Substitutions in a minibinder against a DUF3253 domain-containing protein

The target was a DUF3253 domain-containing protein from Dothideomycetidae.

Target sequence: MDEGARNTVEEHLRDFLAKREPPKTLCPSEVARALSAEELNSLGHANWRDAMPSIREVAWRLRAEGVCEVMQKGNPVPQNIHLEDITGPIRLRRPT

Starting binder: MKLRKATKKEKIDIATKIVDAVEEGPKPTLENIRDAIQWGIEIAKEEGLKFDLEILKIASKKLKDMNSKKAKLFNKAFKEFEKKIKSQ

A model of the two together, with the target as the first chain:
Amino acid sequence: MDEGARNTVEEHLRDFLAKREPPKTLCPSEVARALSAEELNSLGHANWRDAMPSIREVAWRLRAEGVCEVMQKGNPVPQNIHLEDITGPIRLRRPT
Amino acid sequence: MKLRKATKKEKIDIATKIVDAVEEGPKPTLENIRDAIQWGIEIAKEEGLKFDLEILKIASKKLKDMNSKKAKLFNKAFKEFEKKIKSQ
């Protein structure tokens, strides 16, 4: 994923995080569905579902930077768990 | 914390998020689908909304239209949840 595409996804994700007040969370699919047709085309995607891996990658990077928390089953995902090891749905939240 | 009845639009929104979780996660198992349903319950609660069985009916129909195998697993988890609700 090139830097321009990453910046687009990150901008949307940061907007959602800013608007969604803890303890509320957001779903990665909300970010993907917010991408315009033009933004999806710039990312090389035909639909929002194709953007989901990119959203997850950006979310993990922002998590490492302390910008968001990744949650499963109501708990923060442990720091030793990597993106490729995650099973099941995740949620994103600003750090408390 | 008092929960209100979800509108039809809100029910569809929550159902869509459940379906998205089922479709975009790792290969679904019954456990992963149960987690997606529980996640939908938590989303409703975060929005101050009562979670009702219509939300799961909408999600089931959406999955059936997209992927019959995942729809079968979803219906299994749906029946479990339905029994749990009726016993309360």

Every structure and every change in binding described here was predicted by computation, not measured.

1. K17S+P26D+D35E was predicted to impair binding, and the starting design remained the incumbent. The original residues had only grazed the target: K17 at its E30, P26 at its I86–G88 loop and D35 at its K73. The mutant could not be placed reliably, and such marginal contacts did not explain why.

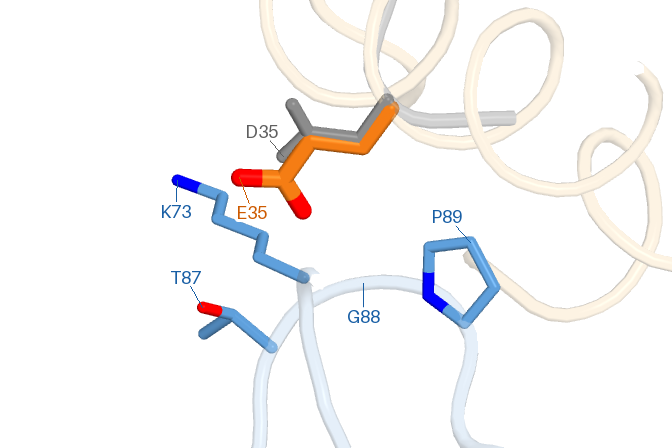
D35E laid onto the earlier design's pose, with the old side chain gray, the new one orange, and target K73, T87, G88 and P89 blue. Throughout, dashed lines are the polar contacts of just the one model drawn; a bond that most other predictions lack is treated as absent in the text.

2. E47N+M66E was far superior by the score and became the incumbent. Position 47 made no lasting contact before or after, and E66, like the methionine, only brushed target R49. Elsewhere, binder E24 gained packing against target C27 and a backbone hydrogen bond to R56, while binder P26 formed a main-chain hydrogen bond with target G88. An acid near R49 may have been electrostatically favorable, but neither substitution was tested alone.

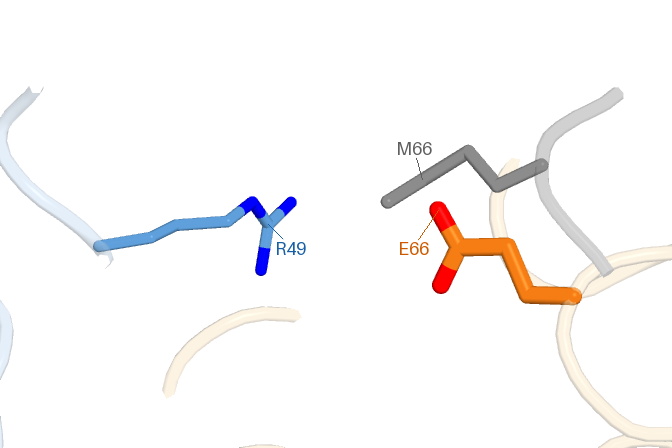
M66E beside target R49.

3. A21V+E31P was expected to hurt binding badly and was discarded. Binder A21 had lain at the edge of target C27 and P89, and binder E31 had formed a salt bridge with target K73. No dependable pose emerged. Proline removed the charge and may have distorted helix 2, while valine may have crowded the interface.

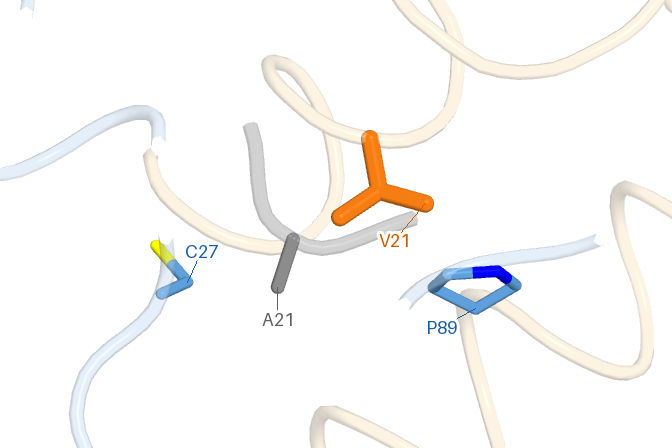
A21V with target C27 and P89.

4. E23D+E24F+D35M was far inferior to the incumbent by the score. Each original acid had paired with a target arginine: E23 with R49, E24 with R56 and D35 with R91. Binder E24 had also hydrogen-bonded to the backbone of target I90. The mutant's placement was uncertain, plausibly because hydrophobic residues at 24 and 35 could not complement this basic surface.

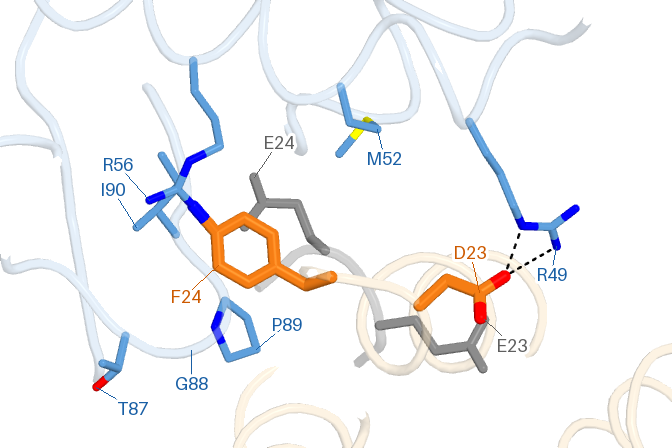
E24F and E23D with target R49, M52, R56 and the T87–I90 loop.

5. D20H+G25V+W39D was predicted to impair binding severely and was not kept. Binder H20 hydrogen-bonded to target R33 but lacked the aspartate's salt bridge to it and its packing on S29 and W48. Binder W39 had engaged target T25, L26, C27, E30 and R91; in a shifted pose, D39 met P89 and R91, and binder V25 also reached P89. The main-chain bond from binder P26 to target G88 disappeared. Any of these changes could have contributed.

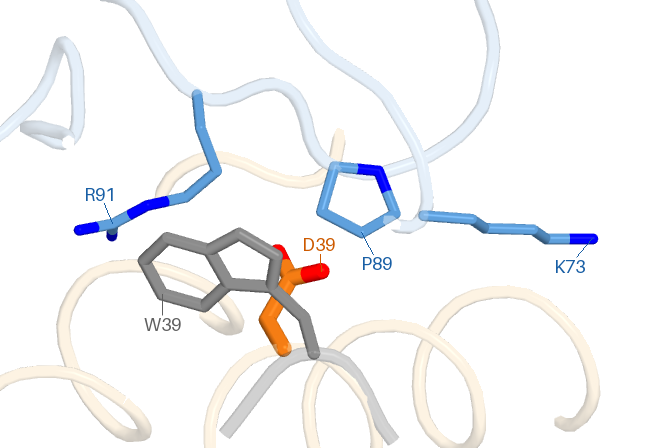
W39D with target K73, P89 and R91, the old binder laid onto the new pose.

6. W39V+K70I was predicted to improve binding and took over as incumbent. Valine gave up the tryptophan's broad contacts and rested on target P89, while position 70 stayed off the interface. The pose shifted: binder K17 now packed against target C27 and E30, and binder D20 hydrogen-bonded to target S29, although the contacts gained in mutant 2 were lost. The smaller side chain may have let helix 1 settle differently, but K70I could also have contributed.

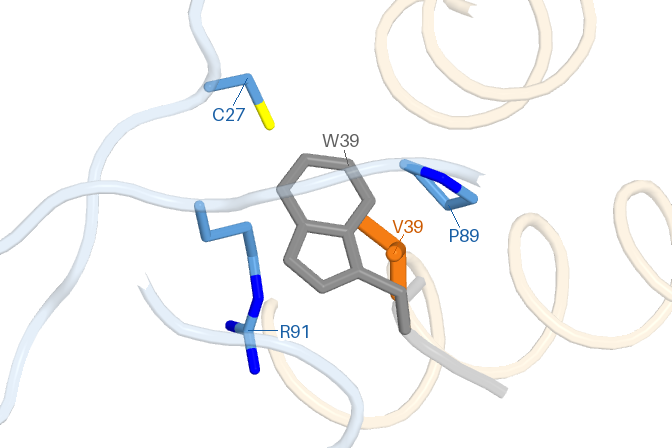
W39V with target C27, P89 and R91, the old binder laid onto the new pose.

7. N32S+N47D left predicted binding essentially unchanged, so the incumbent stayed. Serine loosened the contact that binder N32 had made with target G88, while binder D47 gained a salt bridge to target K24. The loss and gain may have cancelled, or both may have mattered little.

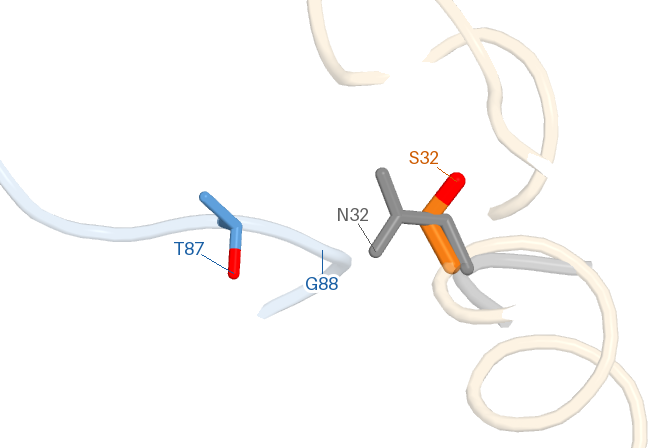
N32S beside target T87 and G88.

8. E23F+E24D was about level with the incumbent by the score and was not adopted. Binder F23 lay against target R49, replacing a salt bridge with packing. The shorter binder D24 lost target P28 but kept the salt bridge to R56 and the hydrogen bond to the I90 backbone, which may explain why it was tolerated. Binder E31 lost its pairing with target K73.

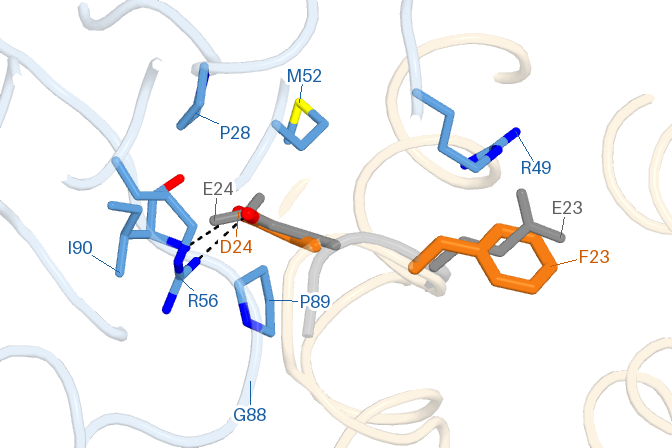
E24D and E23F with target P28, R49, M52, R56, P89 and I90.

9. I43Q+E46D was expected neither to help nor to hurt, and the incumbent stood. Binder Q43 gained hydrogen bonds to target T25 and packing on C27. Binder D46 still held target K24 and the T25 backbone but no longer paired with R91, and binder E24 lost its salt bridge to target R56. The new contacts seem to have roughly offset the lost ion pairs.

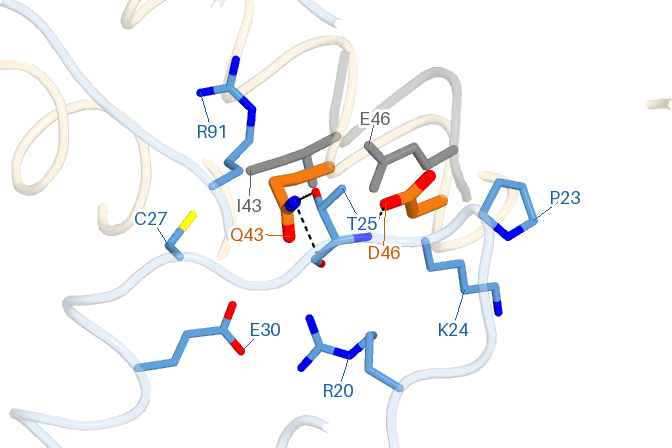
E46D and I43Q with target K24, T25, C27 and R91.

10. D35L+E46G was inferior by the score and was dropped. Binder L35 packed against target K73 and P89 but could not pair with the lysine's charge. Glycine removed the hydrogen bonds from binder E46 to target T25 and its salt bridge to R91, and may also have weakened helix 2. A salt bridge that the incumbent's E66 made with target R49 vanished too.

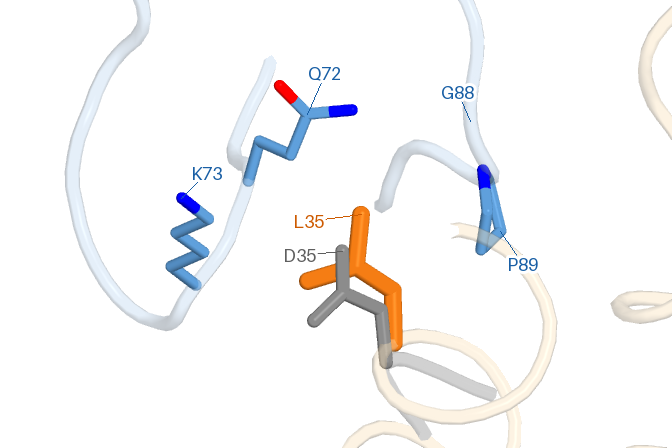
D35L with target Q72, K73, G88 and P89.

11. E23Q+E24Y+E42Q was predicted to impair binding, leaving the incumbent in place. The substitutions removed salt bridges to target R49, R56 and R91, respectively, and neither glutamine held a contact. Binder Y24 lay against target W48, R49 and M52 and hydrogen-bonded to R49, but this apparently did not make up for the lost charge pairing.

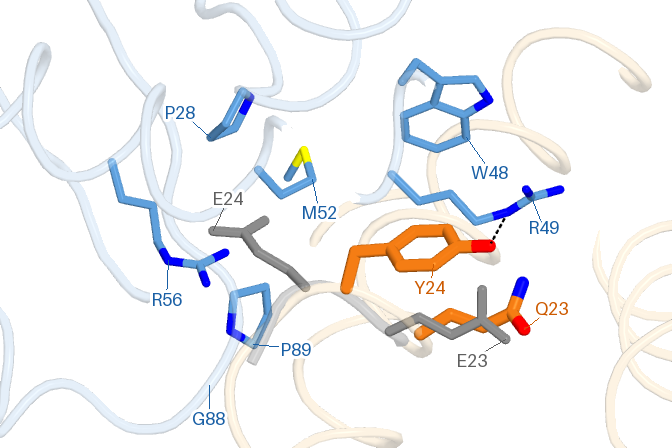
E24Y and E23Q with target W48, R49, M52 and R56.

12. T16Y+E24W+E66W was expected to hurt binding and was set aside. Binder W24 retained only the packing on target M52, without the glutamate's links to R56 and I90. Binder W66 traded a salt bridge with target R49 for packing, binder Y16 found no stable partner, and binder K17 came close to the like charge of target R20. Aromatic bulk again seemed a poor replacement for a set of paired acids.

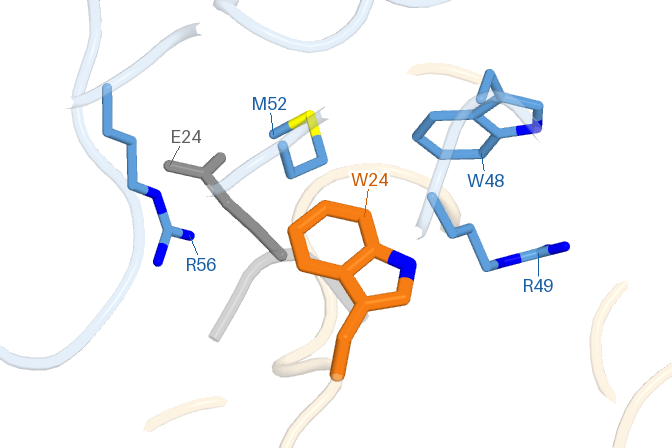
E24W with target W48, R49, M52 and R56, the old binder laid onto the new pose.

13. E23F+D65K+F81Y was superior by the score and became the new incumbent. Binder F23 again exchanged the salt bridge with target R49 for packing, a contact that suits an aromatic ring and an arginine. Positions 65 and 81 had no persistent target contact before or after. Because E23F had brought no net gain alongside E24D, the contacts did not settle which substitution was responsible.

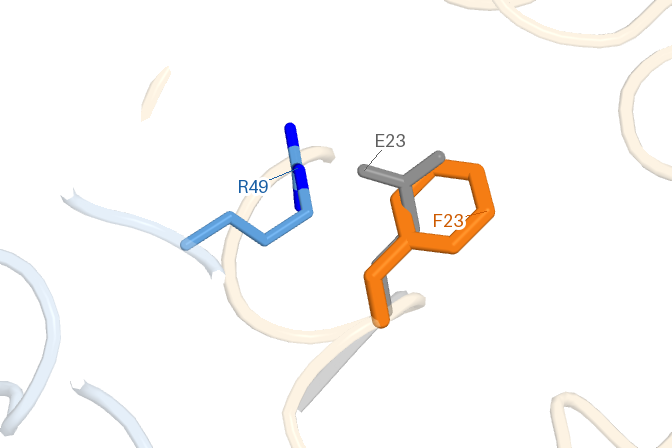
E23F beside target R49.

14. A6P+V39K+N47D was predicted to impair binding and was rejected. Binder P6 stayed off the interface, and D47 this time only skimmed target K24. Binder K39 added contacts with target C27 and the I90 backbone, but put a positive charge beside R91. Binder K17 paired with target E30 yet approached R20, and binder E24 lost packing on target P28 and R56. Repulsion and poorer seating may have outweighed the additions.

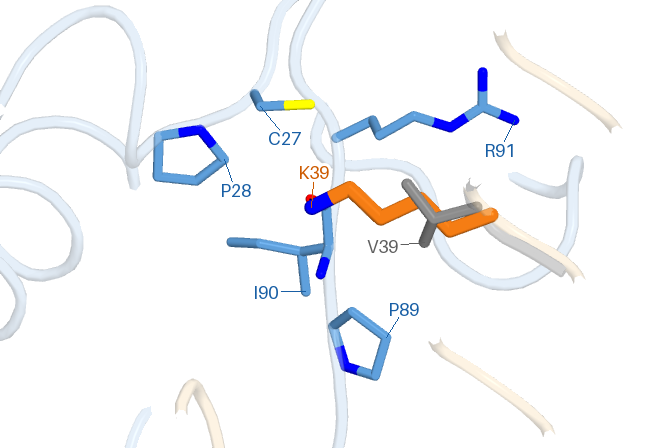
V39K with target C27, P28, P89, I90 and R91.

15. D20E+E46K was expected to hurt binding greatly, and the incumbent held. No trustworthy pose was obtained. Binder D20 had fitted against target S29, R33 and W48, where a longer acid might not sit well. Lysine at binder position 46 reversed a charge that had paired with target R91, probably disturbing the hydrogen bonds to T25 as well. The two effects could not be separated.

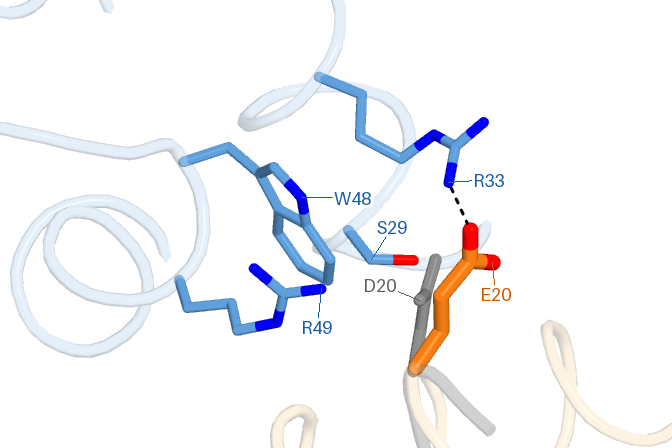
D20E with target S29, R33, W48 and R49.

16. K17T+F23L+E46I was far inferior by the score and was not carried forward. Binder T17 lost the lysine's packing on target C27 and E30, while binder L23 still lay against target R49. Binder I46 touched target K24 but had no polar links to T25 or R91, and binder E42 also lost its salt bridge to R91. Loss of this polar network was a likely contributor.

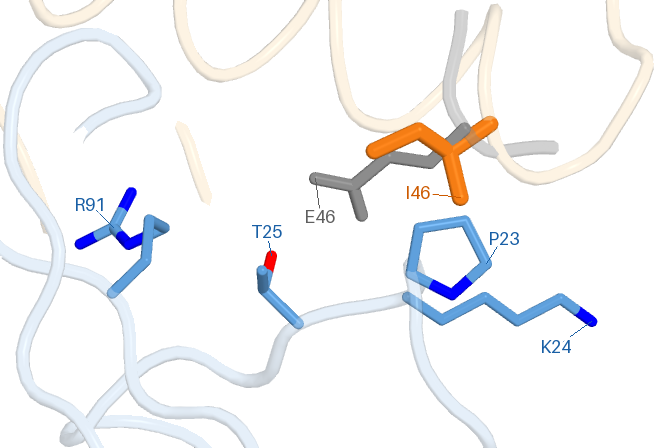
E46I with target P23, K24, T25 and R91.

The best design overall was mutant 13, which carried E23F+W39V+E47N+D65K+M66E+K70I+F81Y relative to the start. It was predicted to bind far better than the starting design, with a confidently modelled interface.

Final binder: MKLRKATKKEKIDIATKIVDAVFEGPKPTLENIRDAIQVGIEIAKENGLKFDLEILKIASKKLKKENSKIAKLFNKAFKEYEKKIKSQ

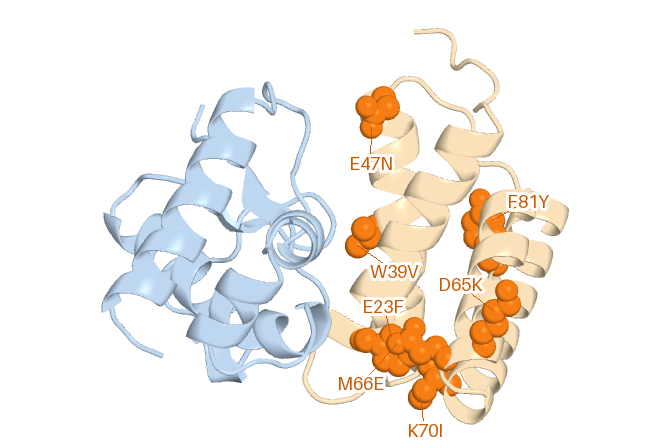
The final complex, with the target pale blue, the binder pale orange and the side chains that differ from the start as orange spheres.

Taken together, the predictions favored a binder that presented acids to the target's arginines and lysines. On helix 1, this meant aspartate at 20 against target S29, R33 and W48, and a carboxylate at 24 for target R56 and the I90 backbone. On helix 2, binder D35 paired with target K73, binder E42 and E46 shared target R91, and E46 also hydrogen-bonded to target T25. Aspartate was tolerated at 24 and 46 in the combinations tried. Around these acids, the favored design had K17 lying along target C27 and E30, small nonpolar residues at 21 and 39 against target P89, and both F23 and E66 at target R49.

The predictions disfavored mutants with an aromatic residue at 24, a replacement for D20, a non-acidic residue at 46 or a charge of either sign at 39. Each of these came with other substitutions, so they are patterns rather than isolated effects, but they point to keeping the paired acids at 20, 24 and 46 and fitting compact packing around them.